Antibody variants against the WDR59 RWD domain

The starting design is an antibody Fv whose loops surround a loop and neighboring strands of the RWD domain of human WDR59, a GATOR2 complex protein. All structures and binding outcomes here are computed predictions, and none comes from an experiment.

Target: QEFSLINVQIRNVNVEMDAADRSCTVSVHCSNHRVKMLVKFPAQYPNNAAPSFQFINPTTITSTMKAKLLKILKDTALQKVKRGQSCLEPCLRQLVSCLESF

Starting design: VH: QVQLQQSGPRLVRPSQTLSLTCAISGDSVSNTNIAWSWIRQSPSRGLEWLGRTYYVTRWRNDYAVSVKSRITVNPDTSRNQFTLQLNSVTPEDTALYYCARYPNTDEVTDSGFDYWGQGTLVTVSS VL: QSALTQPASVSGSPGQSITISCTGTSSNIGYSDLISWYQQHPDKAPKVLLYEVSKRASGVSSRFSGSKSGNTASLTISGLQAEDQADYHCSSVDYDPEFVFGGGTKLTVL

The two are predicted to dock like this:
Amino acid sequence: QEFSLINVQIRNVNVEMDAADRSCTVSVHCSNHRVKMLVKFPAQYPNNAAPSFQFINPTTITSTMKAKLLKILKDTALQKVKRGQSCLEPCLRQLVSCLESF
Amino acid sequence: QVQLQQSGPRLVRPSQTLSLTCAISGDSVSNTNIAWSWIRQSPSRGLEWLGRTYYVTRWRNDYAVSVKSRITVNPDTSRNQFTLQLNSVTPEDTALYYCARYPNTDEVTDSGFDYWGQGTLVTVSS
Amino acid sequence: QSALTQPASVSGSPGQSITISCTGTSSNIGYSDLISWYQQHPDKAPKVLLYEVSKRASGVSSRFSGSKSGNTASLTISGLQAEDQADYHCSSVDYDPEFVFGGGTKLTVL
Repeated sequence: QEFSLINVQIRNVNVEMDAADRSCTVSVHCSNHRVKMLVKFPAQYPNNAAPSFQFINPTTITSTMKAKLLKILKDTALQKVKRGQSCLEPCLRQLVSCLESF
Repeated sequence: QVQLQQSGPRLVRPSQTLSLTCAISGDSVSNTNIAWSWIRQSPSRGLEWLGRTYYVTRWRNDYAVSVKSRITVNPDTSRNQFTLQLNSVTPEDTALYYCARYPNTDEVTDSGFDYWGQGTLVTVSS
Repeated sequence: QSALTQPASVSGSPGQSITISCTGTSSNIGYSDLISWYQQHPDKAPKVLLYEVSKRASGVSSRFSGSKSGNTASLTISGLQAEDQADYHCSSVDYDPEFVFGGGTKLTVL
């Protein structure tokens, strides 16, 4: 329904919302890794409809690492949205955790 | 096949604005998977990335710190092209200027700057 | 001053192998695998040879190979040919994010 990511406050993460496009841009600057990601939310979100995630180049991580992260984020999002729950904060925390372990 | 064709003046006086155009064929400036860049080359500094424009939900720009206060890169969707404006030029801005494209998202292979324009030598001199 | 350091020139004889180095820091070459190599013949635009350290662009001969160790990336050209005589540029990514290049290496085939 209403698409809002008010005050997602995670260390080393900046989230820029675009409500008109139902999307946000996520920038992560942790350790030696920097990524930017586009998250687009389908109209049905969070009701059994996961957002899509895509990296915006350049990043500090390889295409293999990107593929692994995208799978992890997709799985985390699906677990939440099948319960009708929002997924952005859990996904961003997972993203940071993975980037710190790289 | 993608081709990038550059145009613009080759002589610019100090303190004026350097303006160049890059016309695109075989692709769209609005292609959401591509970023459109300007890169220049000089004997003293080699290749130097200046900035880019790309469309991801909206038009966005990234600029090199060294020129950020003076540069603008704009798309022109009606003519399928993009432009460089570099304000307040000095002789230090004399260089061979290239436009180039870069695969911008993980939906395409990140293959570096894969297509380049022919280059435009711009001299900044009185 | 270029952000990445390359030797100004290298030379080799036909049939030999040569290696061109590209040294940066732990903030670019050391952690990012967004490392590309470009070949540039006189009066021509650069042409991408390698990306992501070692992946060859479409149509690029397997004589061109790449690697990295620590803060140094390397381009190796085996079976050197006269047409390999060109300038070679490495690139990586730094913060905010900017593409950065080496100063270029002129390869002479003797």

Antibody residues are marked HC (heavy chain) or LC (light chain) and numbered sequentially along each chain; unmarked residues are the target's. The third HC loop hydrogen-bonds to F55 and N57, while the second covers L38 and I56. The LC surrounds P58 and reaches N32, R34, T60 and S63. Each design is built on and compared with the reference, the best design so far, initially this one.

1. Problem: LC Y31 rests against N32. What does LC Y31Q do? Solution: The design probably ranks lower. Glutamine still meets N32, but neighboring LC S32 leaves T60, which may loosen this edge.

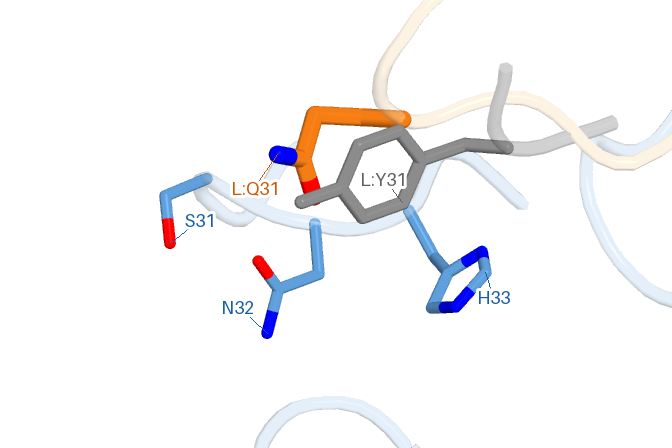
LC Y31Q near S31, N32 and H33, with the old side chain gray, the new one orange and target residues blue. Throughout, dashed lines are the polar contacts of just the one model drawn; the description keeps to bonds found in a majority of the models.

2. Problem: HC Y54 lies against I56, and LC Y95 against R34. How do HC Y54W and LC Y95W fare together? Solution: Predicted affinity falls. Both tryptophans keep those partners, and LC W95 adds a hydrogen bond to H29. However, HC T57 loses D21 and L38, suggesting that the extra bulk shifts the fit.

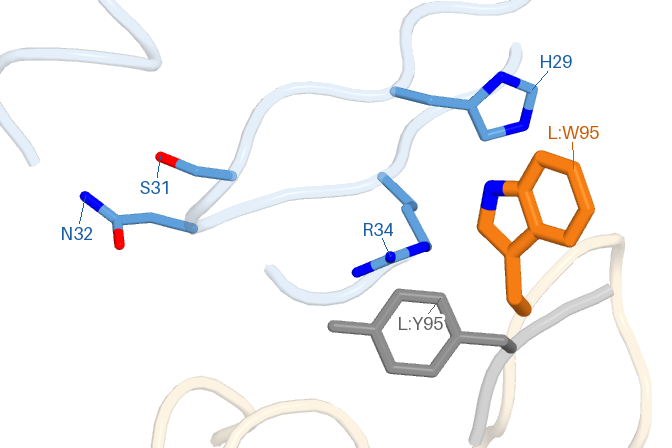
LC Y95W near H29, N32 and R34.

3. Problem: HC N104 forms a backbone-to-backbone hydrogen bond with N57. What follows from HC N104T? Solution: Predicted binding is about the same. The bond survives, as is reasonable for a contact that uses no side-chain atoms.

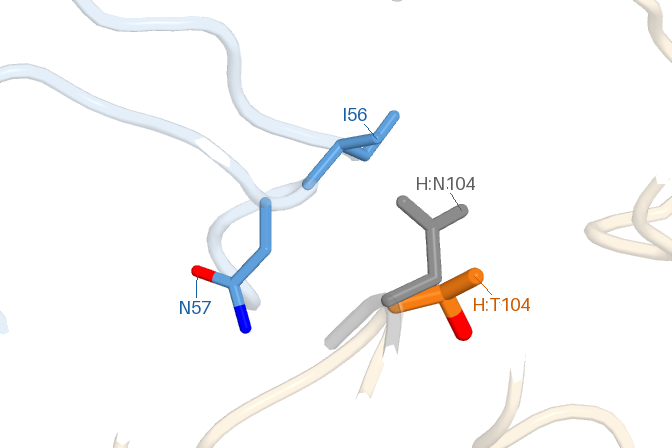
HC N104T beside I56 and N57.

4. Problem: How does LC Y31T, replacing the ring against N32, compare? Solution: It ranks about level with the reference. Threonine also contacts N32, so the aromatic ring seems dispensable.

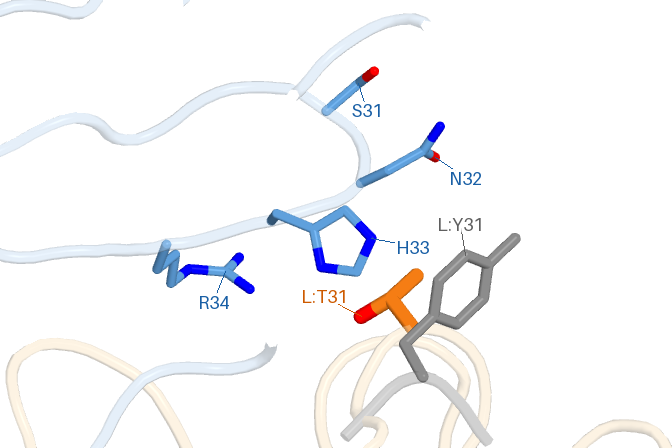
LC Y31T with N32, H33 and R34.

5. Problem: HC T105 sits against Q54. What is the effect of HC T105N? Solution: The modelled interaction gets weaker. Asparagine only grazes N57 and K66, and the backbone bonds to N57 rearrange. Threonine's branched side chain may help shape this antibody loop.

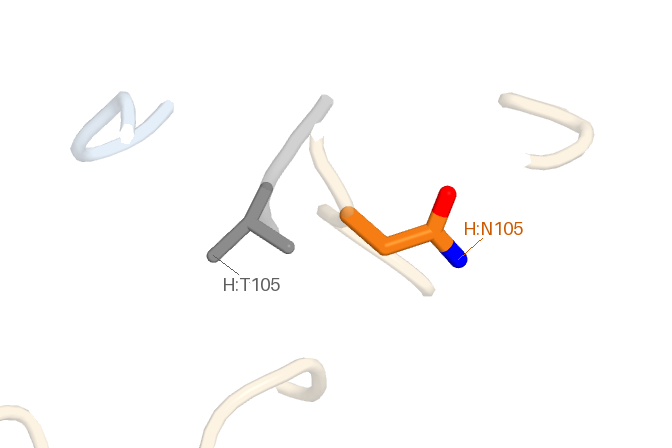
HC T105N, with the old binder overlaid on the new pose.

6. Problem: LC L34 contacts P58 and T59. What happens with LC L34W? Solution: The predicted effect is probably negative. Tryptophan adds hydrogen bonds to T59, but the HC contacts around D21, L38 and I56 are reshuffled. The large ring may nudge the antibody out of place.

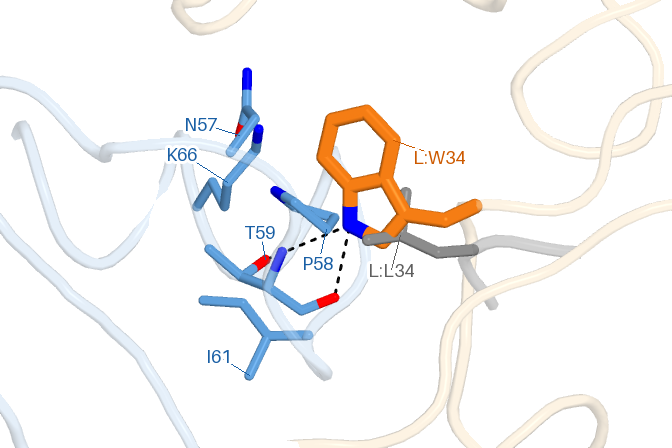
LC L34W near N57, P58 and T59.

7. Problem: HC Y54 touches I56, HC N104 bonds to N57, and LC E52 bonds to S63. What do HC Y54D, HC N104S and LC E52T do together? Solution: The design is predicted to bind far worse. Its placement is too uncertain for contacts to explain why. Putting a charge beside hydrophobic I56 and shortening a partner of S63 are both plausible costs.

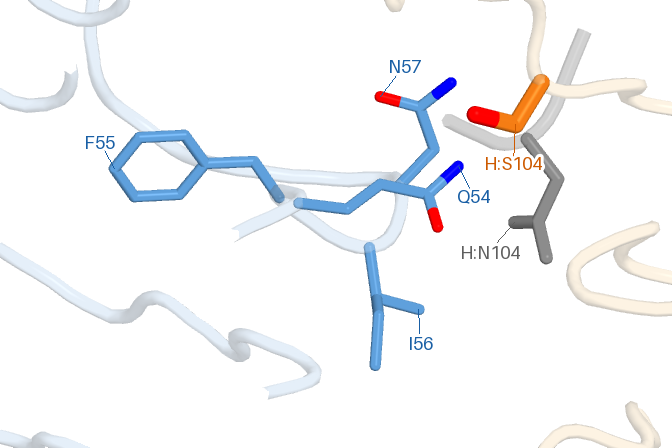
HC N104S with Q54, F55, I56 and N57.

8. Problem: LC S32 rests on T60. How does LC S32T fare? Solution: It ranks lower. Threonine hydrogen-bonds to the T60 backbone, but the antibody shifts, and HC P103 and HC N104 lose their backbone bonds to N57. That loss likely outweighs the local gain.

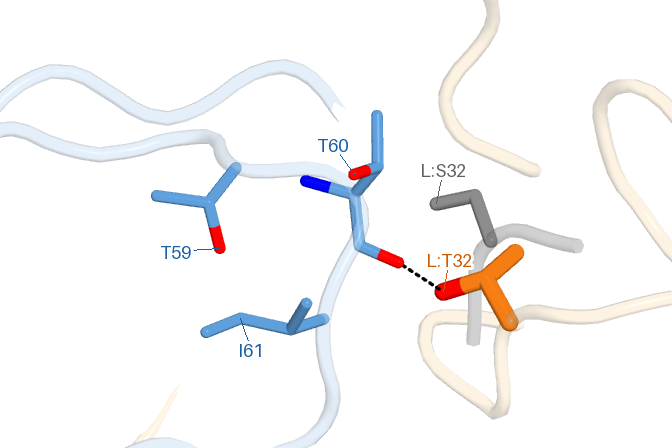
LC S32T beside T59, T60 and I61.

9. Problem: HC V56 contacts L38, LC Y31 contacts N32, and LC S32 contacts T60. What comes of combining HC V56L, LC Y31I and LC S32T? Solution: Predicted affinity rises sharply, and this becomes the reference. HC L56 reaches I56, while LC I31 and LC T32 both meet T60. Closer nonpolar packing may be responsible, though no single substitution can be credited. Since LC S32T alone ranks lower, its companions apparently offset or alter its effect.

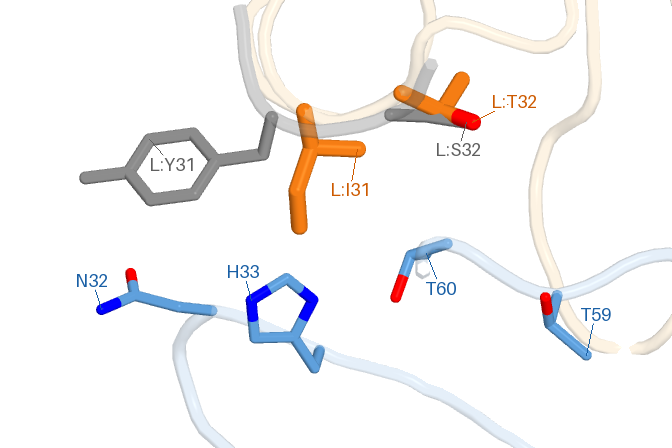
LC Y31I and LC S32T near N32 and T60.

10. Problem: LC P97 lies against P58. What does LC P97L change? Solution: The design is predicted to bind better and becomes the reference. Leucine spans R34 and T59, probably filling space that proline's compact ring cannot reach.

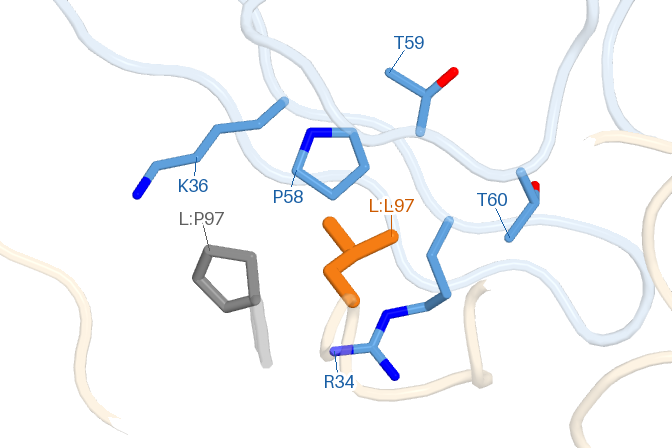
LC P97L among R34, P58 and T59.

11. Problem: HC D106 touches Q54 and L70 and bonds to the F55 backbone; LC L97 touches R34 and T59. What about HC D106Y with LC L97V? Solution: The modelled interaction gets much weaker. Tyrosine trades aspartate's contacts for a backbone bond to N57, and valine meets P58 instead of T59. Either the lost polar anchor or the shorter reach could be responsible.

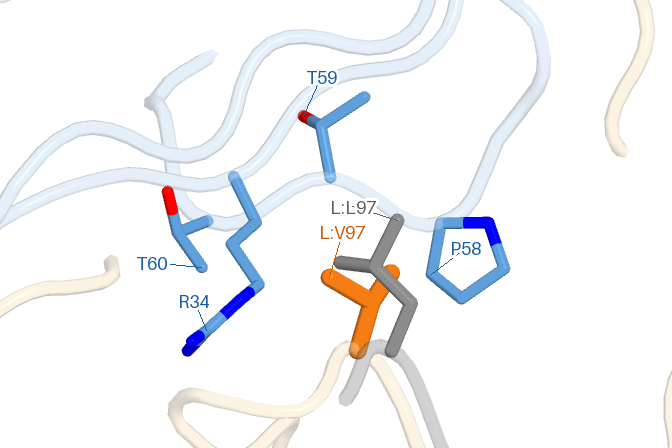
LC L97V with R34, P58 and T59.

12. Problem: LC D33 only brushes T60 and T62. How does LC D33N compare? Solution: Predicted affinity falls. Asparagine's contacts are equally faint, but a salt bridge between LC D96 and R34 disappears, so the effect may be indirect.

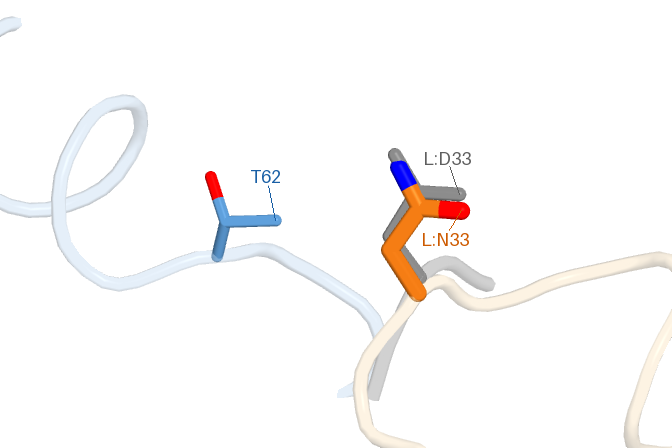
LC D33N near T62.

13. Problem: HC N104 pairs with the N57 backbone, and LC L34 now contacts T60, I61 and T62. What results from HC N104L plus LC L34D? Solution: The design ranks slightly higher, and both substitutions enter the reference. HC L104 keeps the backbone bond and adds packing against I56, while LC D34 merely skims P58 and T59. HC D106 gains a salt bridge to K66. The HC gains may narrowly outweigh the lost LC packing.

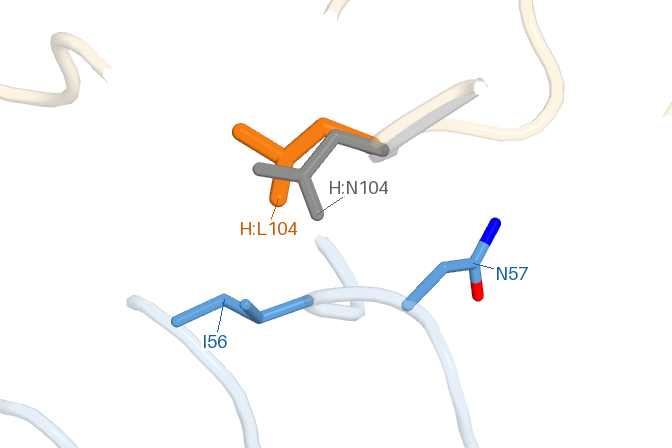
HC N104L beside I56 and N57.

14. Problem: LC K55 hydrogen-bonds to S63. What does LC K55H do? Solution: Predicted affinity is essentially unchanged. Histidine makes no lasting target contact, suggesting that the lysine's bond contributes little.

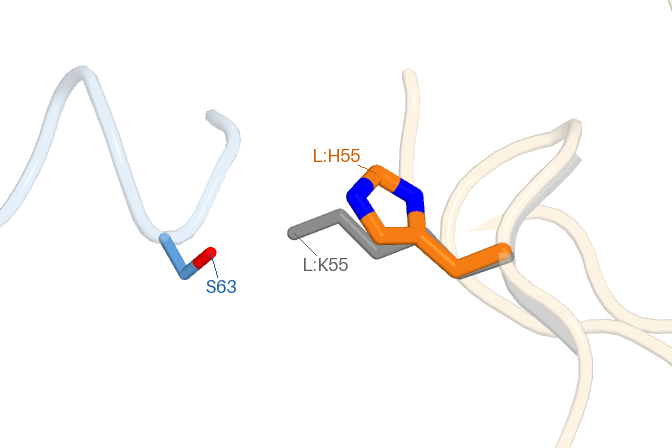
LC K55H near S63.

15. Problem: LC Y95 rests against R34. What follows from LC Y95R? Solution: The predicted effect is roughly neutral. The new residue's backbone hydrogen-bonds to R34, but two positive charges now sit close together, and these effects may cancel.

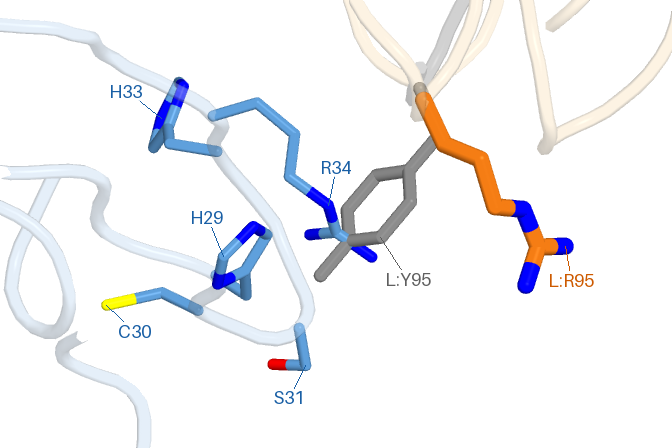
LC Y95R with H29, H33 and R34.

16. Problem: LC I31 contacts T60, and LC L97 contacts R34 and T59. How do LC I31L and LC L97N fare? Solution: The design ranks far lower. LC L31 keeps T60 and adds H33, while LC N97 bonds to the backbones of R34 and P58 but loses T59. Those bonds may not repay the loss of hydrophobic packing, although LC I31L could also contribute.

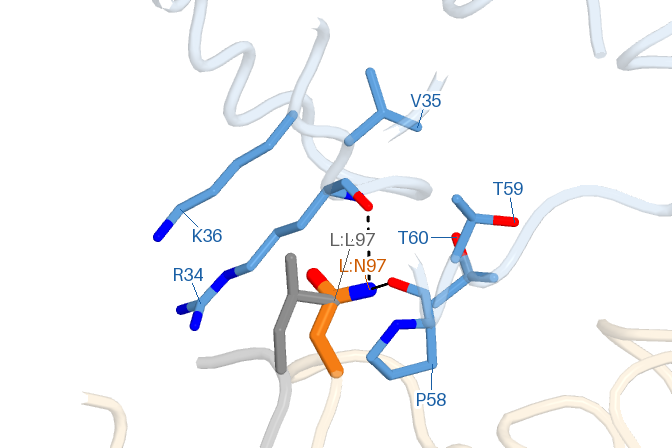
LC L97N among R34, P58 and T59.

17. Problem: HC L56 covers L38 and I56, while HC T105 lightly touches Q54 and N57. What happens with HC L56I and HC T105N? Solution: The design is predicted to bind worse. Isoleucine keeps both partners and asparagine meets Q54, but HC bonds to D18 and D21 are lost. HC T105N is a plausible cause, given design 5.

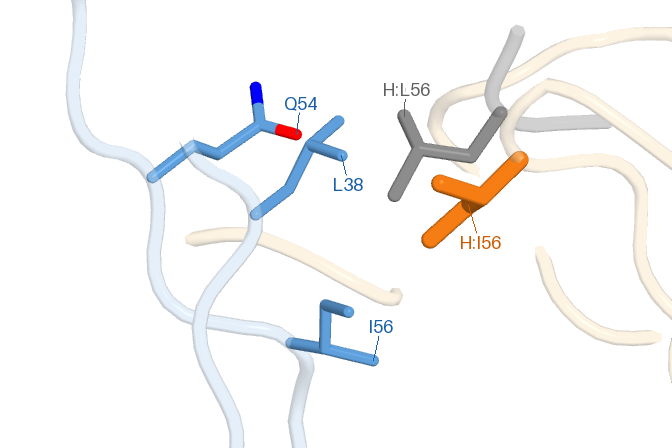
HC L56I near L38, Q54 and I56.

Design 13 is the best overall and is predicted to bind far better than the start. It carries HC V56L, HC N104L, LC Y31I, LC S32T, LC L34D and LC P97L.

Final design: VH: QVQLQQSGPRLVRPSQTLSLTCAISGDSVSNTNIAWSWIRQSPSRGLEWLGRTYYLTRWRNDYAVSVKSRITVNPDTSRNQFTLQLNSVTPEDTALYYCARYPLTDEVTDSGFDYWGQGTLVTVSS VL: QSALTQPASVSGSPGQSITISCTGTSSNIGITDDISWYQQHPDKAPKVLLYEVSKRASGVSSRFSGSKSGNTASLTISGLQAEDQADYHCSSVDYDLEFVFGGGTKLTVL

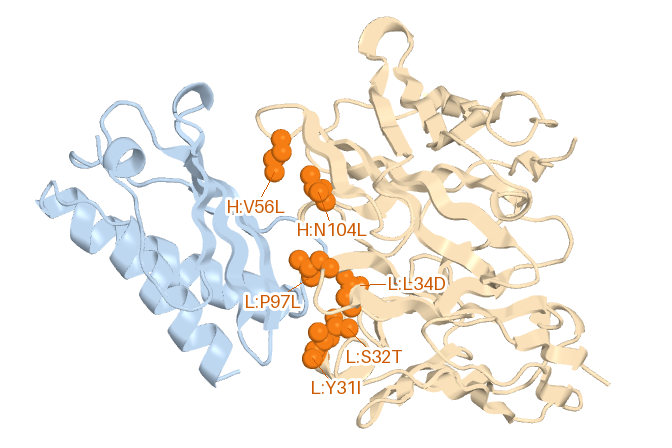
The final complex, with the target pale blue, the binder pale orange and side chains that differ from the start as orange spheres.

The predictions favor a binder that holds N57 through backbone hydrogen bonds and surrounds it with nonpolar packing. Leucine at LC 97, spanning R34 and T59, has the clearest individual support. Leucines at HC 56 and HC 104 against I56, and LC I31 and LC T32 against T60, are supported only in combination. LC V93 and LC F99 cover P58. Around this core sit polar partners: HC D106 for K66, HC R58 for D18, HC T57 for D21 and LC E52 for S63.

The predictions also favor keeping HC T105 and LC D33 over asparagine, despite their modest contacts, while LC 55 and LC 95 tolerate some change. They probably disfavor tryptophan at LC 34 and glutamine at LC 31. Combined substitutions suggest caution with shorter or polar residues at LC 97, and with replacing HC Y54 or HC D106. Above all, they argue against gaining a local hydrogen bond at the expense of the wider fit.